User: The target is a bacterial protein containing an AraC family ligand binding domain, and the binder is a nanobody, numbered sequentially along its chain.

Target sequence: MLNEPRFPQGVEVERWKGFIKPHRVGLELKMIAEGLSPFCWSNGPGYRYSPHRHSRTQILYVLEGSITFTLPDSQAEVELRIGDRLLLPANVLHSAVVGSQGVTCLDAER

Starting nanobody: EVQLVESGGGTVQPGGSLRLSCEVSGTNFRIRRMGWDRQAPGKQRELVATIFSDGRIEYADSVKGRFAISRDKDKNTVYLEMNNLKPEDTAVYYCDVSWSNNPNGPAEESWGQGTQVTVSS

In silico complex, binder last:
Amino acid sequence: MLNEPRFPQGVEVERWKGFIKPHRVGLELKMIAEGLSPFCWSNGPGYRYSPHRHSRTQILYVLEGSITFTLPDSQAEVELRIGDRLLLPANVLHSAVVGSQGVTCLDAER
Amino acid sequence: EVQLVESGGGTVQPGGSLRLSCEVSGTNFRIRRMGWDRQAPGKQRELVATIFSDGRIEYADSVKGRFAISRDKDKNTVYLEMNNLKPEDTAVYYCDVSWSNNPNGPAEESWGQGTQVTVSS
Repeated sequence: MLNEPRFPQGVEVERWKGFIKPHRVGLELKMIAEGLSPFCWSNGPGYRYSPHRHSRTQILYVLEGSITFTLPDSQAEVELRIGDRLLLPANVLHSAVVGSQGVTCLDAER
Repeated sequence: EVQLVESGGGTVQPGGSLRLSCEVSGTNFRIRRMGWDRQAPGKQRELVATIFSDGRIEYADSVKGRFAISRDKDKNTVYLEMNNLKPEDTAVYYCDVSWSNNPNGPAEESWGQGTQVTVSS
């Protein structure tokens, strides 16, 4: 039995399994009900986010397009597509590149 | 970009009180959360208190009931009232802020230079 690759440094990815892409307002309300304060952001194709880290765990959903995170300390890459959820633990160094069709994300701290 | 100015640290006896403040300045920014971390010599950095833009507040268990975080509604300034201070509260306290330049851009984090709090008998 093949398991999905495990991501290093405690990073978790939950792939979207629904037939219908997630609805922004509905997902925002779900995140709020879970005690999160979601923030929506977007960027254009190929945009690069320099290496950085956050003091708190980040929860990120992709609403549109795609984005690829790179974890320099382990050299792992994590591509997120529509509906995917990323859990990025506190203090994990990461950079990112927005996919060829841009990206729109909901982002929150836990 | 933002700049953070911390103040209020110092030396007090056990049981004493201090008030830390951190003012955030800059152009074209929005605050998502403000808070305080600390790092004692030889220990890992720990979260102390956080206030989110929606008003939610979180404290570390070690400071509940003794520390109070608050924010000035008209300024981008966060305060930490520290009461009944104990020797184990001795640390460098860092203001930490999550903010954004763009309503559609991701949040960024900024950290103060740190202010020393020393509780000595």

What is the site like?

Reply: The target offers aromatic strand residues (Phe39, Trp41, Tyr49), loops spanning Gly35 to Ser37 and His54 to Arg56, and an acidic Glu109 near the basic Arg56. All structures and outcomes here are model predictions, so experiments might show something different.

User: Each round changes the binder and is compared with the best design so far, the incumbent. Do asparagine 104 to leucine and glycine 105 to arginine together weaken or strengthen binding?

Reply: They are predicted to weaken it. Both original CDR3 residues lightly brush target Trp41, and the variant has no reliable pose. The loop may not tolerate the added bulk, but neither mutation can be singled out. The starting design stays.

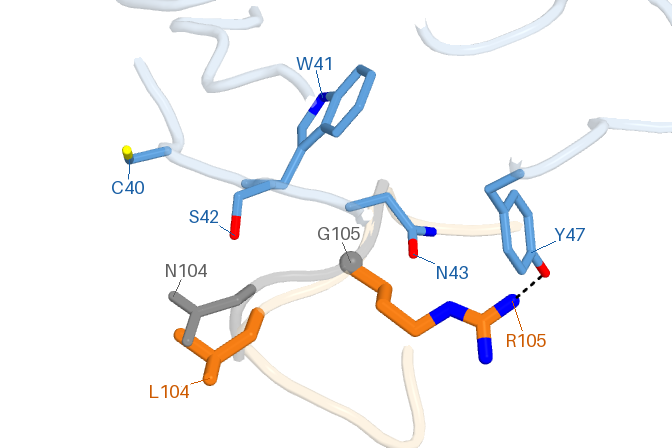
Asparagine 104 to leucine and glycine 105 to arginine near target Trp41 and Ser42, with old side chains gray, new ones orange and target residues blue. These views use one predicted model apiece and draw its polar contacts as dashes; the description keeps to bonds found in a majority of the models.

User: What happens to binding with arginine 33 to tryptophan?

Reply: It likely goes up, making this the incumbent. In CDR1, Arg33 forms a salt bridge with target Glu109 but sits against the like-charged target Arg56. Tryptophan packs on both and hydrogen bonds to that glutamate, plausibly keeping the fit without the repulsion. Target Arg56 also switches its salt bridge from binder Glu58 to Asp96.

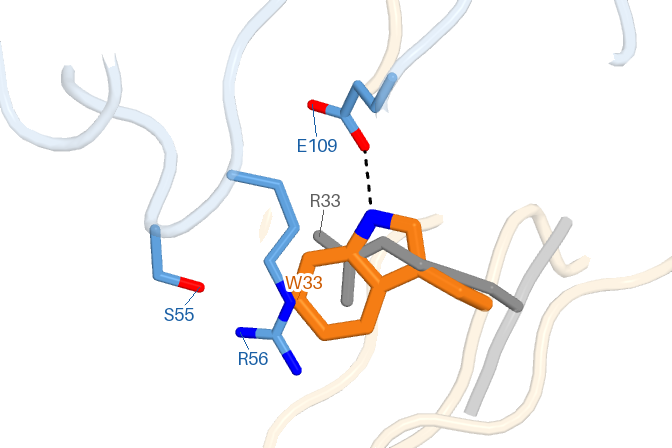
Arginine 33 to tryptophan beside target Arg56 and Glu109.

User: If you tried alanine 107 to valine, what would you anticipate?

Reply: A predicted decline, so alanine stays. Either side chain rests on target Phe39, but with valine CDR3 loses hydrogen bonds to target Ser42, Tyr49 and Glu109. Despite new packing by CDR2, the larger residue seems to unsettle its own loop.

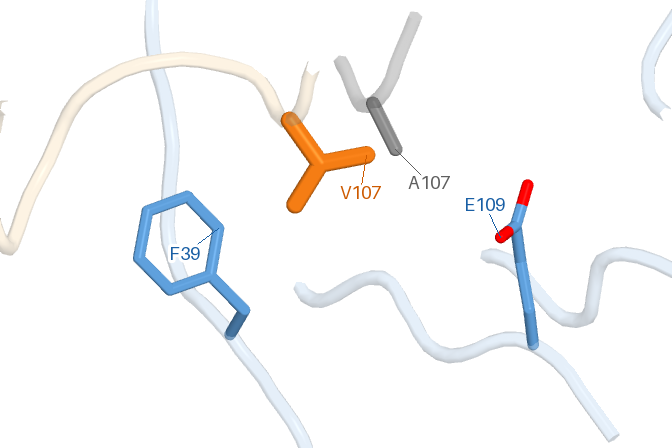
Alanine 107 to valine beside target Phe39 and Glu109.

User: So if I introduce alanine 107 to leucine, does binding go down?

Reply: Yes, it is predicted to drop. Leucine also lies on target Phe39, while the backbone of binder Pro103 and Asn104 loses hydrogen bonds to target Ser42, Asn43 and Tyr49. As with valine, extra bulk appears to cost the neighbors their contacts, and alanine remains.

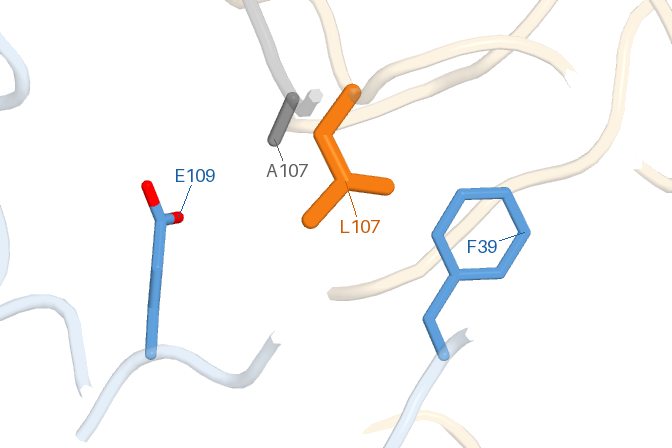
Alanine 107 to leucine beside target Phe39 and Glu109.

User: Would you keep the phenylalanine 52 to histidine variant or drop it?

Reply: Either way; predicted binding hardly shifts. Phe52 in CDR2 packs against target Arg110, whereas the smaller, more polar histidine only grazes target Ser37 and Glu109. That packing seems dispensable here, but with no gain the incumbent keeps phenylalanine.

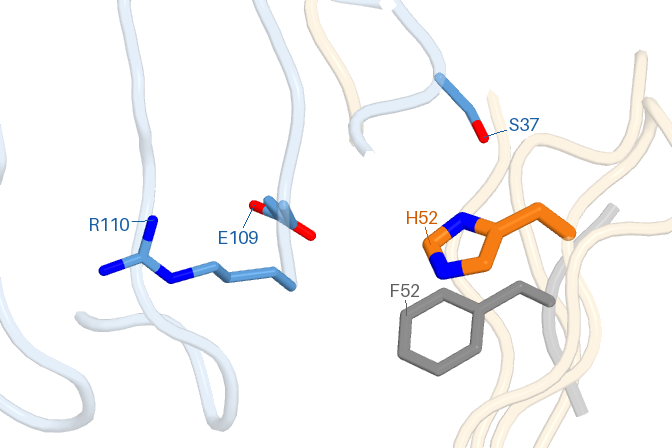
Phenylalanine 52 to histidine near target Ser37, Glu109 and Arg110.

User: Do proline 103 to glutamate and glutamate 109 to glutamine weaken or strengthen binding?

Reply: The prediction is weaker binding, so neither is kept. Binder Gln109 preserves the glutamate's hydrogen bonds to target Ser55, but Glu103 lacks proline's backbone bond to target Ser42. Target Arg56 also trades binder Asp96 for Glu58. Either CDR3 mutation could be responsible.

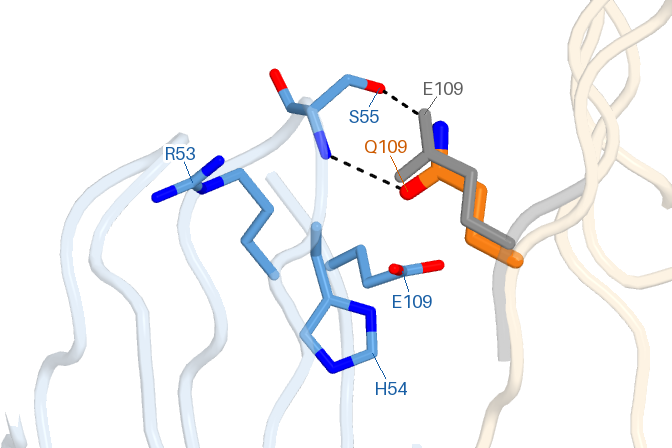
Glutamate 109 to glutamine beside target His54 and Ser55.

User: What happens with arginine 32 to glutamine plus glycine 35 to threonine?

Reply: Binding likely goes down, and the incumbent stands. In CDR1, Gln32 still packs on target Phe39 but lacks arginine's hydrogen bond to the target Ser37 backbone. Thr35, like glycine, only skims target Arg56, which loses its salt bridge to binder Asp96. Lost reach or added crowding could each matter.

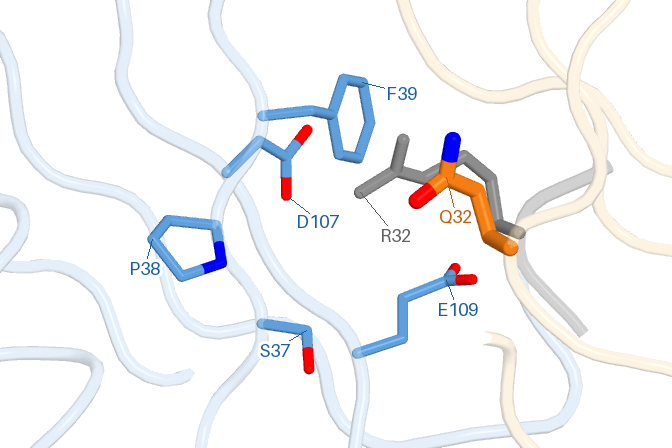
Arginine 32 to glutamine near target Ser37 and Phe39.

User: What would you anticipate from aspartate 54 to asparagine with glycine 105 to serine?

Reply: A predicted improvement, and both enter the incumbent. In CDR2, Asp54 hydrogen bonds to target Ser37; asparagine packs there and bonds to the target Gly35 backbone, as its amide can donate to a carbonyl. Ser105, like glycine, makes only glancing contact. The binder's framework gains contacts with target Ser55 and Arg56, while CDR3 loses some backbone bonds. The credit belongs to the pair.

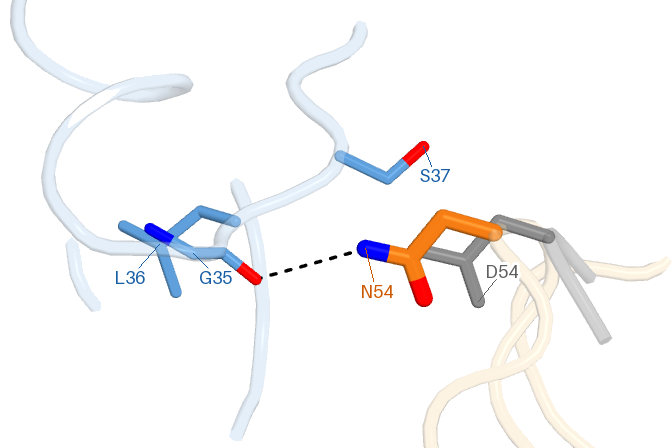
Aspartate 54 to asparagine beside target Gly35, Leu36 and Ser37.

User: If I introduce arginine 56 to lysine and proline 106 to aspartate, does binding go down?

Reply: Yes, the predicted drop is large, and both are discarded. Binder Arg56 in CDR2 bonds to the target Gly35 backbone and packs on target Arg110; lysine does neither. Pro106 in CDR3 lies against target Trp41 and Tyr49, while aspartate loses Trp41 and approaches the like-charged target Asp107. Both changes plausibly hurt.

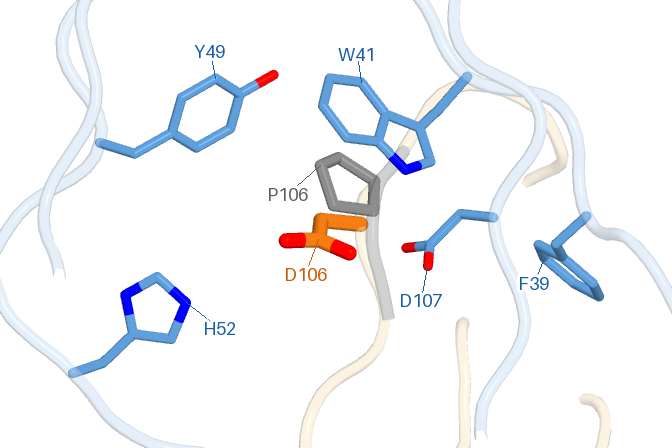
Proline 106 to aspartate near target Trp41, Tyr49 and Asp107.

User: Would you keep arginine 56 to histidine or drop it?

Reply: Drop it; predicted binding suffers. Histidine makes no lasting contact, giving up target Gly35 and Arg110. Together with the lysine variant, this suggests the position needs arginine's reach and flat, hydrogen-donating tip.

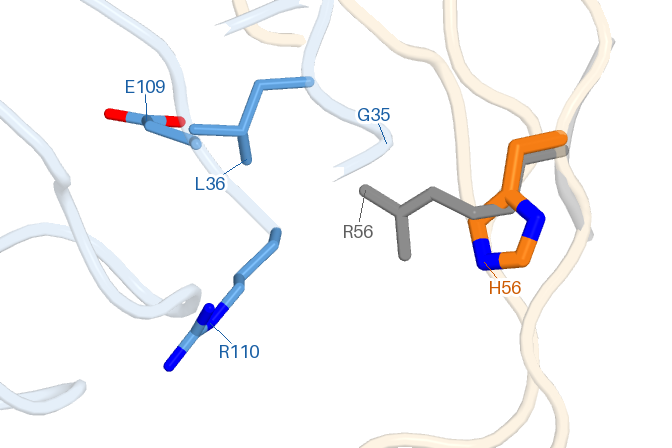
Arginine 56 to histidine near target Gly35 and Arg110.

User: Does threonine 50 to glutamate weaken or strengthen binding?

Reply: It greatly weakens predicted binding, so threonine stays. Thr50 in CDR2 packs on and hydrogen bonds to target Arg56. Glutamate makes a salt bridge there, but binder Leu47 and Ala49 lose their contacts with that loop. The longer side chain may crowd the spot, outweighing the charge match.

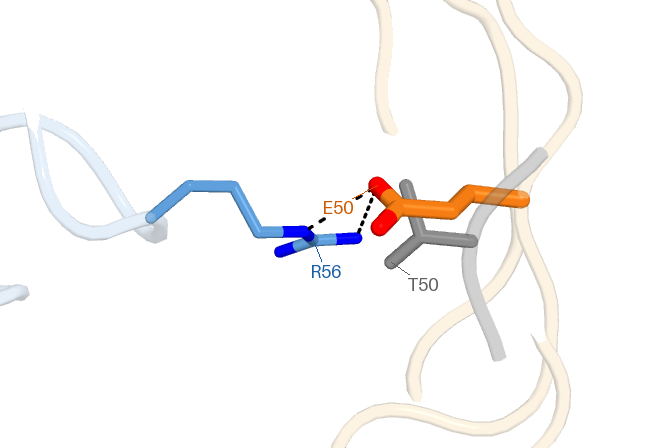
Threonine 50 to glutamate beside target Arg56.

User: What happens in the asparagine 54 to threonine variant?

Reply: Binding likely goes down, and asparagine stays. Threonine still packs on target Ser37 but loses the bond to the target Gly35 backbone, probably because its hydroxyl cannot reach as far as the amide.

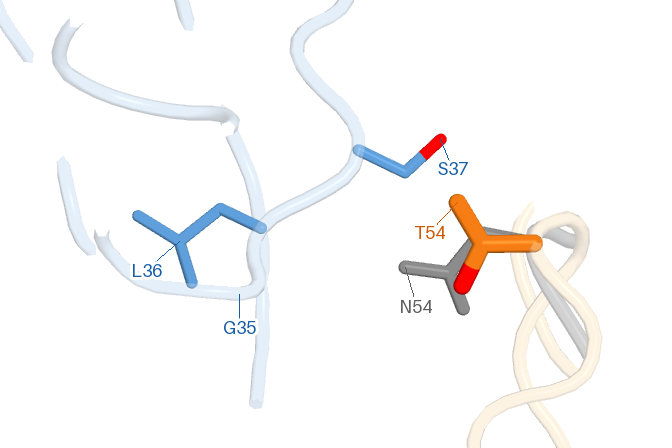
Asparagine 54 to threonine beside target Gly35 and Ser37.

User: What would you anticipate from threonine 50 to lysine with serine 105 to glycine?

Reply: A steep predicted decline, leaving the incumbent unchanged. Thr50 bonds to target Arg56 and Ser105 grazes target Phe39 and Trp41, but the variant cannot be placed with confidence. A long, positive lysine beside that arginine is the natural suspect, though the return to glycine could contribute.

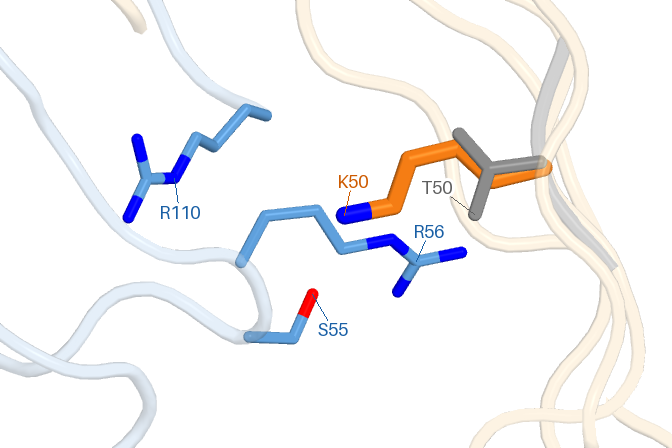
Threonine 50 to lysine near target Ser55, Arg56 and Arg110, with the variant laid onto the earlier design's pose.

User: So with glycine 35 to arginine and asparagine 104 to arginine, does binding go down?

Reply: Yes, it is predicted to fall sharply, and neither carries forward. Binder Gly35 sits at the edge of target Arg56, and Asn104 skims target Cys40 to Ser42. The variant has no dependable pose, so crowding and charge repulsion are only possible explanations.

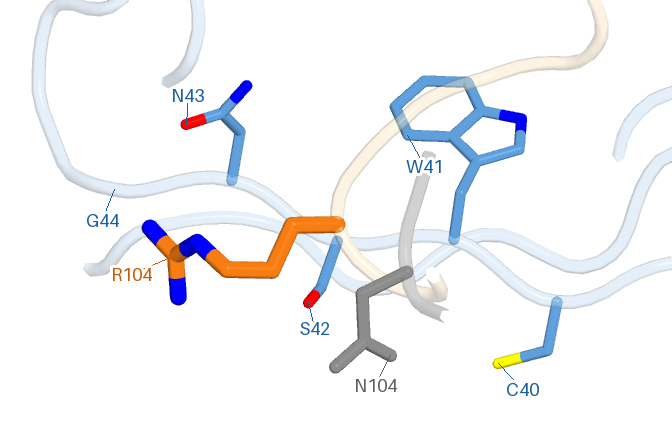
Asparagine 104 to arginine near target Cys40, Trp41 and Ser42.

User: Would you keep or drop glutamate 58 to aspartate with proline 103 to alanine?

Reply: Keep the pair as the incumbent; predicted binding improves. Neither position, in CDR2 and CDR3 respectively, contacts the target steadily before or after. However, binder Asn104 now packs on target Trp41 and hydrogen bonds to the backbone and side chain of target Ser42. Removing the adjacent proline may let it settle, though the two mutations are not separated.

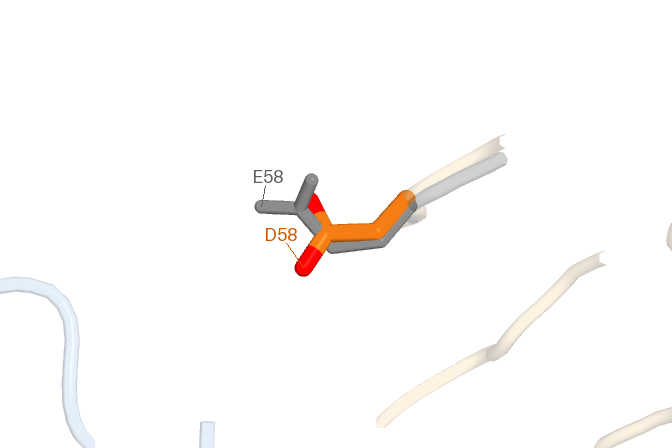
Glutamate 58 to aspartate, with no target residue close enough to be drawn.

User: Do tryptophan 33 to arginine and asparagine 104 to tyrosine weaken or strengthen binding?

Reply: They weaken it greatly in the prediction, so both are dropped. Arg33 replaces tryptophan's hydrogen bond to target Glu109 with a salt bridge, but again faces the positive target Arg56. Tyr104 loses asparagine's packing on target Trp41 and holds target Ser42 only backbone to backbone. CDR2 also loses contacts with target Gly35 and Arg110.

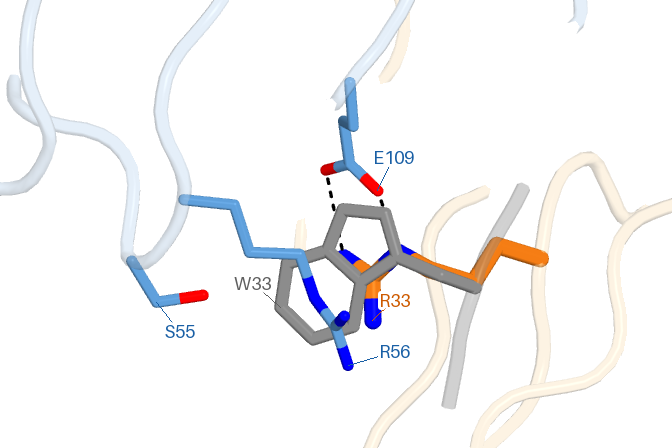
Tryptophan 33 to arginine beside target Arg56 and Glu109.

User: What happens with asparagine 104 to tyrosine alone?

Reply: Binding likely goes down, so asparagine stays. Tyrosine merely brushes target Trp41 and Ser42, without the compact amide's hydrogen bonds. The loss is smaller than in the previous round, suggesting that Arg33 adds its own penalty there.

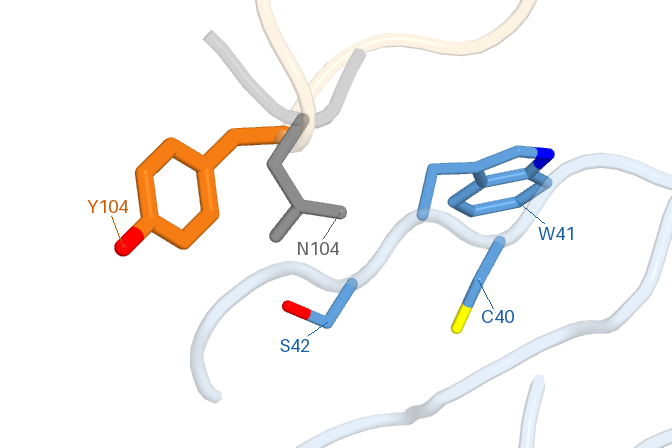
Asparagine 104 to tyrosine beside target Trp41 and Ser42.

User: Which design is best overall?

Reply: The one combining arginine 33 to tryptophan, aspartate 54 to asparagine, glutamate 58 to aspartate, proline 103 to alanine and glycine 105 to serine. Its predicted binding is far better than the start's, with moderate confidence in the interface.

Final nanobody: EVQLVESGGGTVQPGGSLRLSCEVSGTNFRIRWMGWDRQAPGKQRELVATIFSNGRIDYADSVKGRFAISRDKDKNTVYLEMNNLKPEDTAVYYCDVSWSNNANSPAEESWGQGTQVTVSS

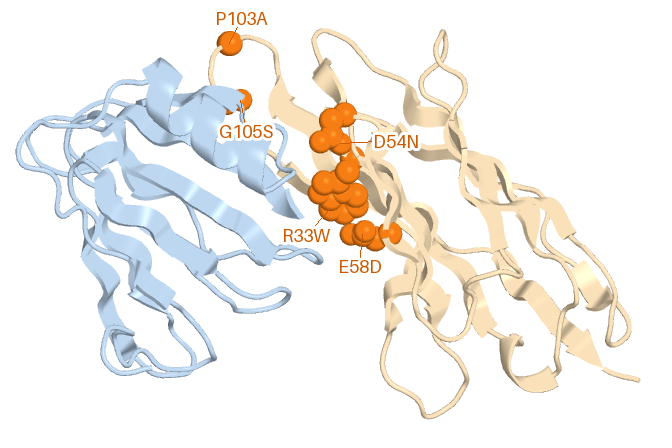
The final complex, with the target pale blue, the binder pale orange and side chains that differ from the start as orange spheres.

User: What does this target want from a binder?

Reply: Around target Arg56 and Glu109, the predictions favor a neutral aromatic that can hydrogen bond at binder position 33 and a small hydroxyl at 50. Binder Asp37 and Asp96 supply salt bridges to that arginine, and binder Glu109 bonds to target Ser55. For the target Gly35 backbone, they favor donors with enough reach, binder Asn54 and Arg56.

Along the target's aromatic strand residues, they favor compact side chains: binder Asn104 at target Trp41 and Ser42, Pro106 on Trp41 and Tyr49, and Ala107 on Phe39, where binder Arg32 also rests. Binder position 52 tolerates histidine.

They disfavor positive charge facing target Arg56, bulk at binder positions 104 and 107, and long charged residues at 50, even one that forms a salt bridge.